# Mutating an antibody Fv against ribosomal protein bS6

The target is bS6, a protein of the small ribosomal subunit, from Chloroflexota.

Target sequence: MKNYELVFIVHPDLDENAFKDLVEKVKGWIVEAGGQVTKIDLWGKRRLAYLIRKQREGQYVLMHASMPSSACGVLERNLRFQEPVLRFLLTQQ

Starting Fv: VH: EVKLVESGGGLGQPGGSLRLSCATSGFTFSDYDMNWARQPPGKALEWLGFILKKSKGYTTEYSASVKGRFTISRDNSQGILYLQMNTLRAEDSATYYCARETKSGMDYWGQGTSVTVSS VL: DVLMTQTPLSLPVSLGDQASISCRFSQSSLYNNLELGLEWYLQKSGQSPKLLIYKASNRASGVPDRFSGSGSGTDFTLKISRVEAEDLGVYYCFQDYVAPDTFGGGTKLEIK

Backbone model:
């Protein structure tokens, strides 16, 4: 079990219910991989340094998670499949 | 029915300026992102830049080759896209195209207008 | 900037052949779903470019089903199942997922 920080950026036009569902889905993947989410920060819409899919802003989500290092690949693969996710970064703390 | 027509091409001088226009019809111009691209004779297509639609605040982006020298603008009331070309160089000699963009890509292109920058 | 490499530069064929054109991205590490912005264009001699494929695999309106796009990650392919005379010209891949947008270098499909 190791500590990770996940930052992901969600399309700014995703409605509030779909956004909440996506956040819960990401939590679920961490739990399914044998981890737990220890903190969630919703930073709201923020300006991007450059355009991604022609969006100048995105909704930022920060998660702190404790999980086995073997879960990182699965989590990243699942995030890649999510069309509303513009970008993500998973770092070991 | 959708139609794009470029104009304003011709002979330019190094260091000089030209302004290209792209007249549009058959669609609600303000609802579409618009692009400029060019093609030097016998060479590959080069994307130059875009100007986004009204709902995206008309954000512009440019290729490195023209950034700082060219400016894209639009007149939504007349349905005209513009390319202001400053500080012209010989390598700017090309056919210039405008294109309408949808989520499905650049689905309509103009016929092109030729620009020649002689030394 | 995203650099895209097309191969081959020239593709000589006989009519009726299958043709395959490759497009490879130089970077993939920070951007997911590059296929969502991957497009293919055909430019016939003396004409403007014409959209063939968008989102890597979707045919644009009016494009014959002998054209197909595939791929993911950094490697993408356009296939023509049976080349016809009207298919001759230069093919470009294009990405608009991350600005600035970029074209590939082109592949000329020609009769051998």
């Amino acid at each position: 079990m190791k500590n990770y920080e996940l930052v992901f950026i969600v399309h700014p036009d995703l409605d509030e219910n779909a956004f909440k569902d996506l956040v819960e889905k990401v939590k679920g993947w961490i739990v399914e991989a044998g981890g737990q989410v220890t903190k969630i920060d919703l930073w709201g819409k923020r300006r991007l340094a450059y355009l991604i899919r022609k969006q100048r802003e995105g909704q930022y989500v920060l998660m702190h998670a404790s999980m086995p290092s073997s879960a990182c690949g699965v989590l990243e693969r699942n995030l890649r499949f999510q069309e509303p996710v513009l970008r993500f970064l998973l770092t070991q703390q | 029915e959708v139609k794009l027509v470029e104009s304003g091409g011709g002979l330019g001088q190094p260091g000089g300026s030209l302004r290209l226009s792209c007249a549009t019809s058959g669609f609600t111009f303000s609802d579409y992102d618009m692009n400029w691209a060019r093609q030097p004779p016998g060479k590959a297509l080069e994307w130059l830049g875009f100007i986004l639609k009204k709902s995206k605040g008309y954000t512009t982006e440019y290729s490195a080759s023209v950034k700082g020298r060219f400016t894209i603008s639009r007149d939504n009331s007349q349905g005209i896209l513009y390319l202001q070309m400053n500080t012209l160089r010989a390598e700017d000699s090309a056919t210039y195209y405008c294109a309408r963009e949808t989520k499905s890509g650049m689905d309509y292109w103009g016929q092109g207008t030729s620009v020649t920058v002689s030394s | 900037d995203v650099l895209m490499t097309q191969t081959p530069l020239s593709l000589p064929v006989s009519l009726g052949d299958q043709a395959s054109i490759s497009c490879r991205f130089s970077q993939s590490s920070l951007y997911n779903n590059l296929e969502l912005g991957l497009e293919w264009y055909l430019q016939k001699s003396g004409q403007s470019p014409k959209l063939l494929i968008y989102k890597a695999s979707n045919r644009a309106s009016g494009v014959p089903d002998r054209f197909s796009g595939s791929g993911s990650g950094t490697d993408f392919t356009l296939k023509i199942s049976r080349v016809e005379a009207e298919d001759l010209g230069v093919y470009y891949c294009f990405q608009d997922y991350v600005a600035p947008d970029t074209f590939g270098g082109g592949t000329k499909l020609e009769i051998k």

Numbering is sequential along each chain. All structures and changes in binding described here are predictions, not measurements.

The starting heavy chain surrounds target K54, with salt bridges from D33 and E101 and nonpolar contact from F50 and L52. Light-chain CDR-L3 lies along the same target loop, with Y97 against target I52 and R53, while CDR-L1 reaches target Y50, R80, E83 and F88. This design is the first baseline, the best so far, from which each mutant is made and against which it is judged.

## Heavy-chain L52E and E101Y

Q: What do heavy-chain L52E and E101Y do?

A: They are predicted to be harmful, so the baseline stays. Both original residues touch target K54, and tyrosine cannot reproduce the glutamate's salt bridge. The mutant has no reliable modelled placement, so its contacts are unknown.

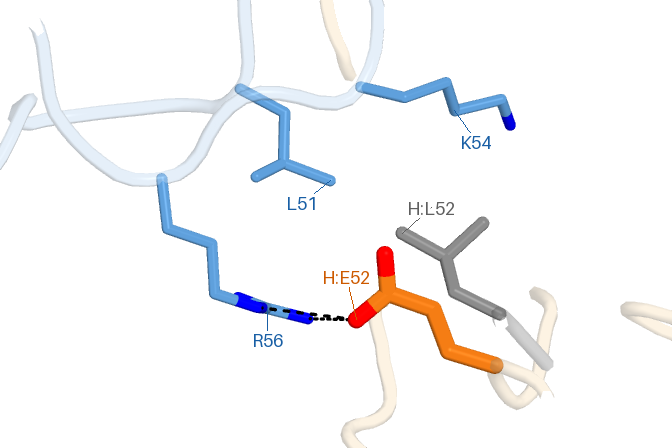
Heavy-chain L52E near target L51, K54 and R56, with the old side chain gray, the new one orange and the target blue. Each close-up shows one of several predicted models, with close polar atoms joined by dashes; the text counts only contacts that most of the models share.

## Heavy-chain L52S and light-chain N32I

Q: How does heavy-chain L52S fare with light-chain N32I?

A: Predicted binding is weaker, and both are dropped. The leucine rests against target K54 and the asparagine against target F88. Serine offers less nonpolar surface and isoleucine restricts the backbone, but the mutant's position is too uncertain to blame either.

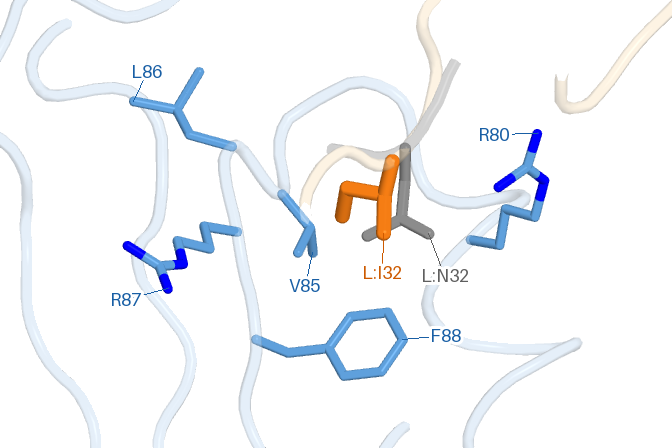
Light-chain N32I near target R80, L86 and F88.

## Heavy-chain F50I and light-chain N32G

Q: What follows from heavy-chain F50I and light-chain N32G?

A: Predicted binding is stronger, making this the baseline. The isoleucine keeps contact with target K54 but leaves target L51, which heavy-chain L52 now covers. The glycine trades contact with target F88 for a backbone hydrogen bond to target L86. Light-chain L30 also pairs backbones with target F88, and light-chain Y31 meets target R87, though light-chain N33 loses its bond to target R80. Glycine's flexibility may let CDR-L1 settle along this strand.

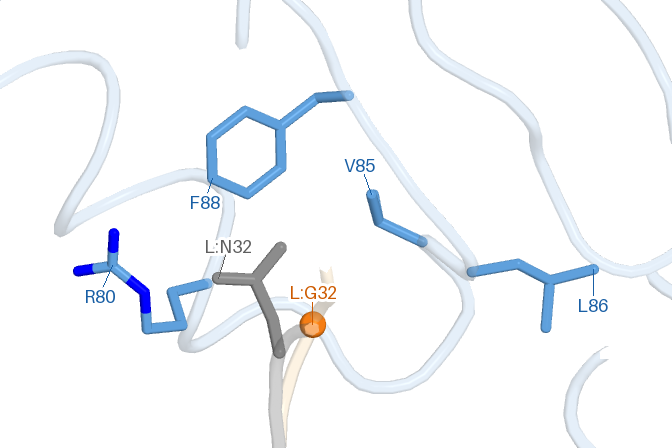
Light-chain N32G beside target R80, V85, L86 and F88.

## Heavy-chain I50L and light-chain L30N

Q: Do heavy-chain I50L and light-chain L30N change anything?

A: The pair is predicted to be helpful and is carried forward. Each new residue keeps its predecessor's contact, leucine with target K54 and asparagine with the backbone of target F88. Heavy-chain L52 regains target K54, perhaps reflecting a snugger fit around the lysine.

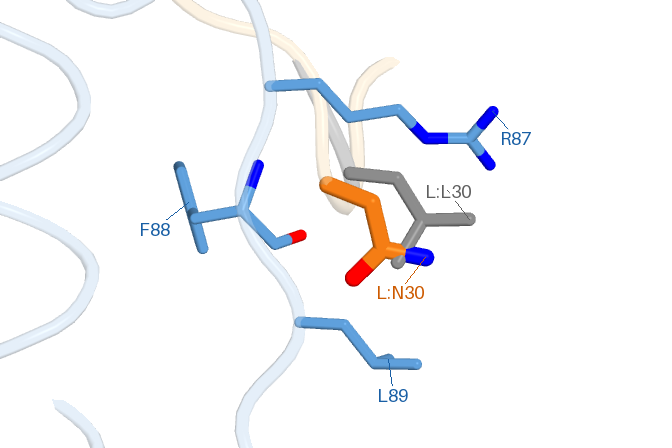
Light-chain L30N beside target R87, F88 and L89.

## Heavy-chain L50N and light-chain Y97V

Q: What happens with heavy-chain L50N and light-chain Y97V?

A: Predicted binding is much weaker, and the baseline holds. The leucine touches target K54, while the tyrosine lies against target I52 and R53 and hydrogen-bonds to the backbone of target V85 and L86. Valine lacks that reach and the hydroxyl, a plausible cost, although no trustworthy arrangement emerges for the mutant.

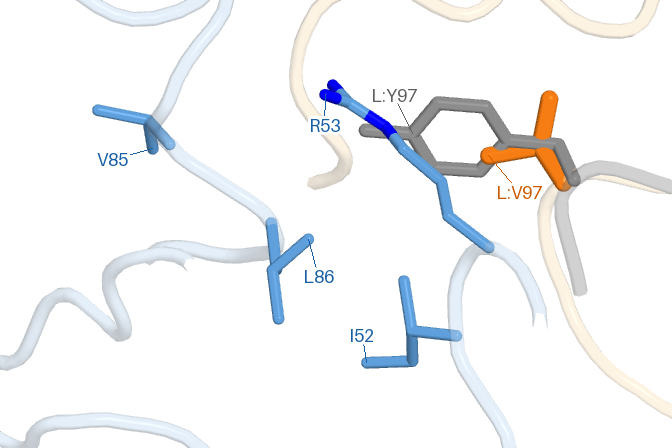
Light-chain Y97V among target I52, R53, V85 and L86.

## Heavy-chain D33G and light-chain S29E

Q: What is the effect of heavy-chain D33G with light-chain S29E?

A: They are predicted to be helpful, and both stay. The aspartate by now only grazes target K54, and neither new residue holds a lasting contact. Elsewhere, heavy-chain K56 gains a salt bridge to target D13 and a hydrogen bond to target Q55. Light-chain D96 meets target K54, while light-chain Y31 loses its packing with target Y50. The benefit appears indirect.

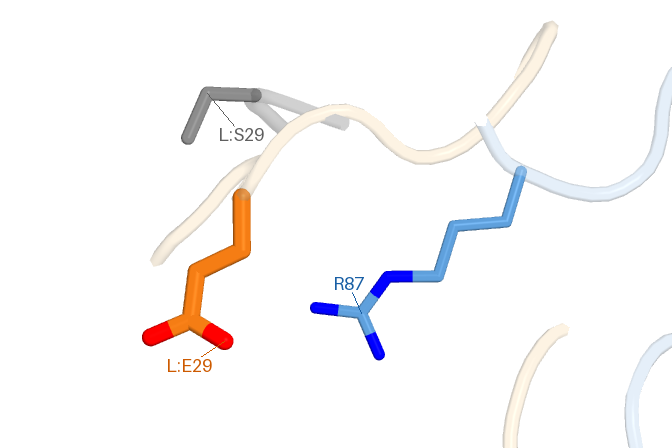
Light-chain S29E near target R87.

## Heavy-chain T102I and light-chain E35G

Q: How do heavy-chain T102I and light-chain E35G compare with the baseline?

A: Predicted binding is stronger, so this mutant replaces it. Neither position steadily touches the target, before or after. Light-chain L36 gains contact with target R53, and heavy-chain E61 loses a hydrogen bond to the backbone of target L51. These shifts do not clearly explain the gain.

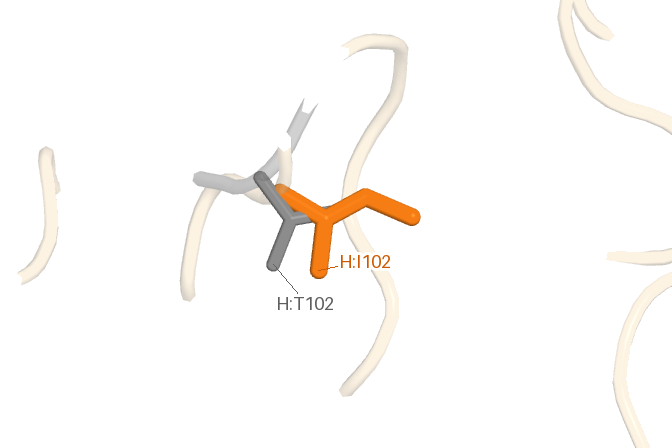
Heavy-chain T102I, with no target residue close enough to draw.

## Light-chain N30S and G32L

Q: What comes of light-chain N30S and G32L?

A: The combination is predicted to be harmful and is discarded. Both backbone pairings, with target F88 and L86, disappear. The serine bonds to target R80 instead, and the leucine only brushes target R80, L86 and R87. New contacts, including light-chain Y31 against target F88, apparently fail to compensate.

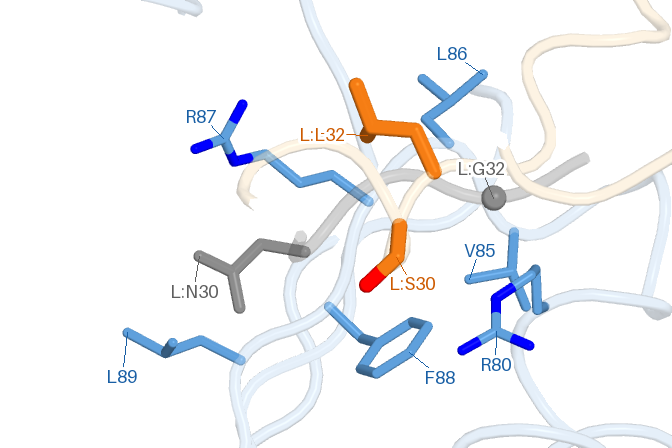
Light-chain G32L and N30S near target R80, L86, R87 and F88.

## Heavy-chain K56L and light-chain Y97T

Q: Where do heavy-chain K56L and light-chain Y97T leave the design?

A: Predicted binding is far weaker, so neither is kept. Leucine cannot make the lysine's salt bridge to target D13 or hydrogen bond to target Q55. Threonine retains target R53, including the backbone bond, but loses target I52, V85 and L86. Light-chain D101 also loses its salt bridge to target K54. Either mutation could account for the drop.

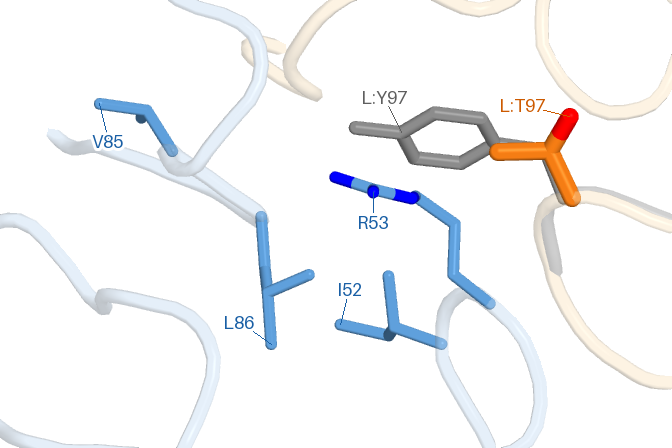
Light-chain Y97T with target I52, R53, V85 and L86.

## Heavy-chain L50D and light-chain G32W

Q: What results from heavy-chain L50D and light-chain G32W?

A: They are predicted to be very harmful, and the baseline remains. The aspartate swaps nonpolar contact with target K54 for a salt bridge. The tryptophan loses the bond to target L86 and merely skims target Y50, while light-chain N30 comes away from target F88. Bulk probably displaces CDR-L1, and the added salt bridge does not rescue the pair.

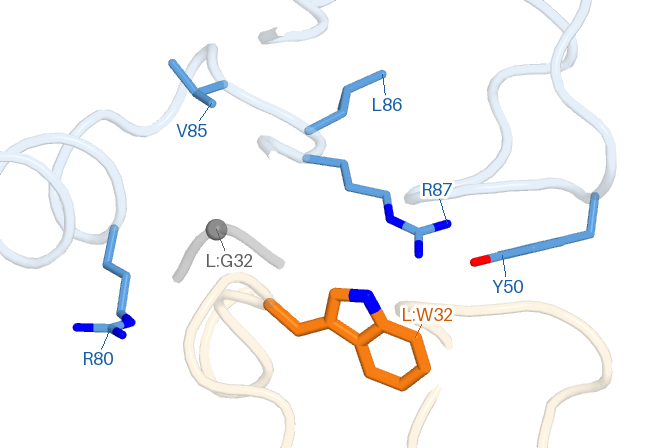
Light-chain G32W near target Y50, R80, L86 and R87.

## Heavy-chain L50V and light-chain V98L

Q: How are heavy-chain L50V and light-chain V98L received?

A: Predicted binding is weaker, and both are set aside. The shorter heavy-chain valine scarcely reaches target K54, whereas the light-chain leucine still rests against target Y50. The looser contact with the lysine is the visible change, though its effect is not isolated.

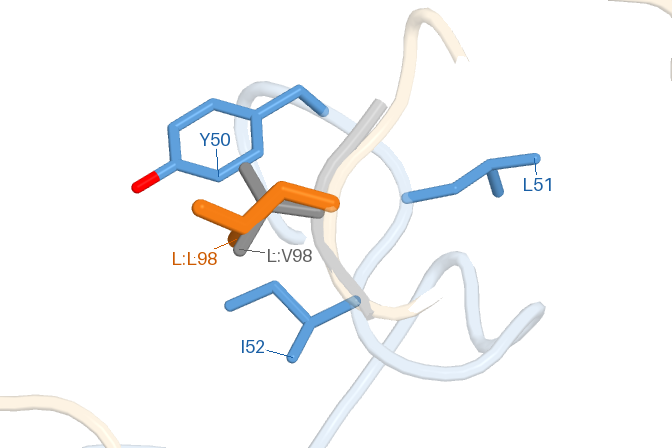
Light-chain V98L beside target Y50, L51 and I52.

## Light-chain Y31E and Y97H

Q: What do light-chain Y31E and Y97H bring?

A: A large loss is predicted, leaving the baseline unchanged. The glutamate forms a salt bridge with target R87 but gives up the tyrosine's hydrogen bond to target Y50. Histidine holds target R53 yet misses target I52, V85 and L86, suggesting that a smaller ring cannot span the site. Light-chain G32 also loses its bond to target L86.

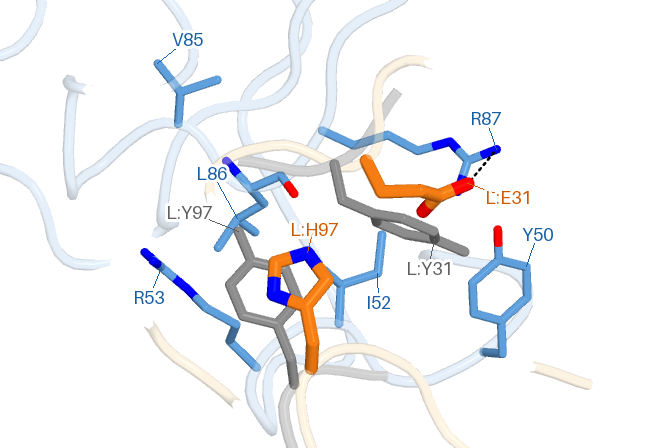
Light-chain Y97H and Y31E near target Y50, I52, R53, L86 and R87.

## Heavy-chain E101W and light-chain G32D

Q: What happens when heavy-chain E101W accompanies light-chain G32D?

A: Predicted binding is much weaker, and neither is retained. Tryptophan still touches target K54 but cannot pair with its charge. The aspartate gains a salt bridge to target R80 while losing the backbone bond to target L86, and light-chain N30 loses its bond to target F88. Both main areas of contact appear to suffer.

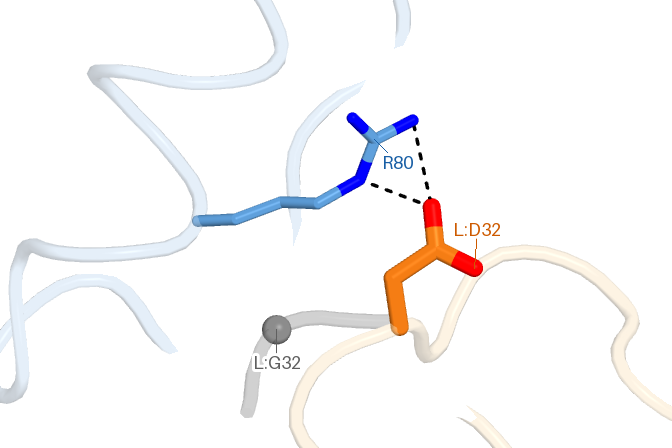
Light-chain G32D near target R80, with the old binder laid onto the new pose.

## Light-chain Y31N and L36V

Q: How do light-chain Y31N and L36V perform?

A: This mutant is predicted to be strongly harmful and is dropped. The asparagine leaves target Y50, hydrogen-bonds to target R87 and takes over the backbone pairing with target F88. Light-chain N30 moves to target R80, and light-chain G32 releases target L86, suggesting that the loop slips along the strand. The shorter valine keeps target R53 but loses target E83.

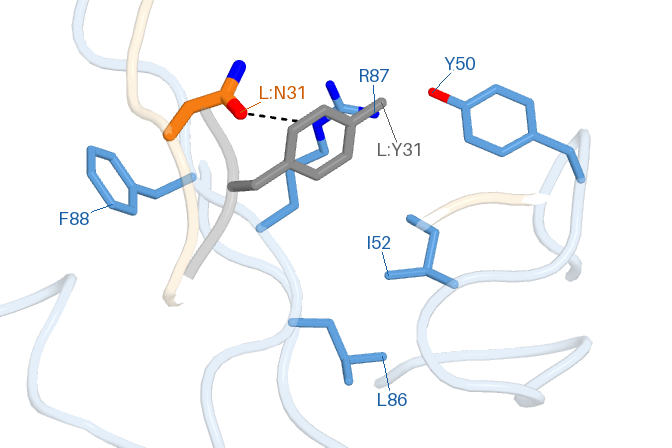
Light-chain Y31N among target Y50, L86, R87 and F88.

## Light-chain N30L and G35S

Q: What is the outcome of light-chain N30L and G35S?

A: Predicted binding is weaker, so the baseline stands. Position 30 loses its backbone bond to target F88, and position 35 still has no stable contact. Light-chain Y31 and G32 lose their bonds to target Y50 and L86. Leucine did make the F88 bond in an earlier baseline, so the cause may be the loop's overall shape.

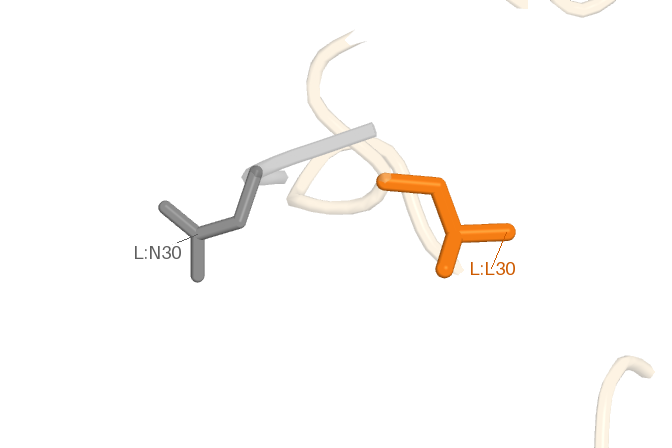
Light-chain N30L, with the old binder laid onto the new pose and no target residue close enough to draw.

## What the target asks of a binder

The best design carries heavy-chain D33G, F50L and T102I and light-chain S29E, L30N, N32G and E35G. Its predicted binding is far stronger than the start's, and its interface is modelled with confidence.

Final Fv: VH: EVKLVESGGGLGQPGGSLRLSCATSGFTFSDYGMNWARQPPGKALEWLGLILKKSKGYTTEYSASVKGRFTISRDNSQGILYLQMNTLRAEDSATYYCAREIKSGMDYWGQGTSVTVSS VL: DVLMTQTPLSLPVSLGDQASISCRFSQSENYGNLGLGLEWYLQKSGQSPKLLIYKASNRASGVPDRFSGSGSGTDFTLKISRVEAEDLGVYYCFQDYVAPDTFGGGTKLEIK

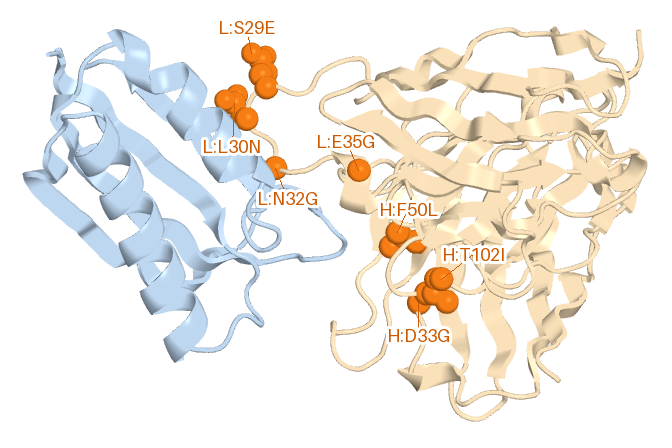
The final complex, with the target pale blue, the binder pale orange and side chains that differ from the start as orange spheres.

Every mutant changes two residues, so single-position preferences are inferences. Around target K54, the predictions favor leucines at heavy-chain 50 and 52 for the lysine's nonpolar stem, and acidic heavy-chain E101 and light-chain D101 for its charge. They also favor a positive side chain at heavy-chain 56, facing target D13.

In the light chain, they favor Y97, long enough to link target I52 and R53 with V85 and L86, and Y31, spanning target Y50 and R87. Light-chain N30 and G32 pair backbones with target F88 and L86, while light-chain L36 covers target R53 and E83.

The predictions discourage adding a side chain at light-chain 32, shrinking either tyrosine, or putting short or polar residues at heavy-chain 50. New salt bridges do not make up for changes that also break CDR-L1's backbone pairing with the target strand.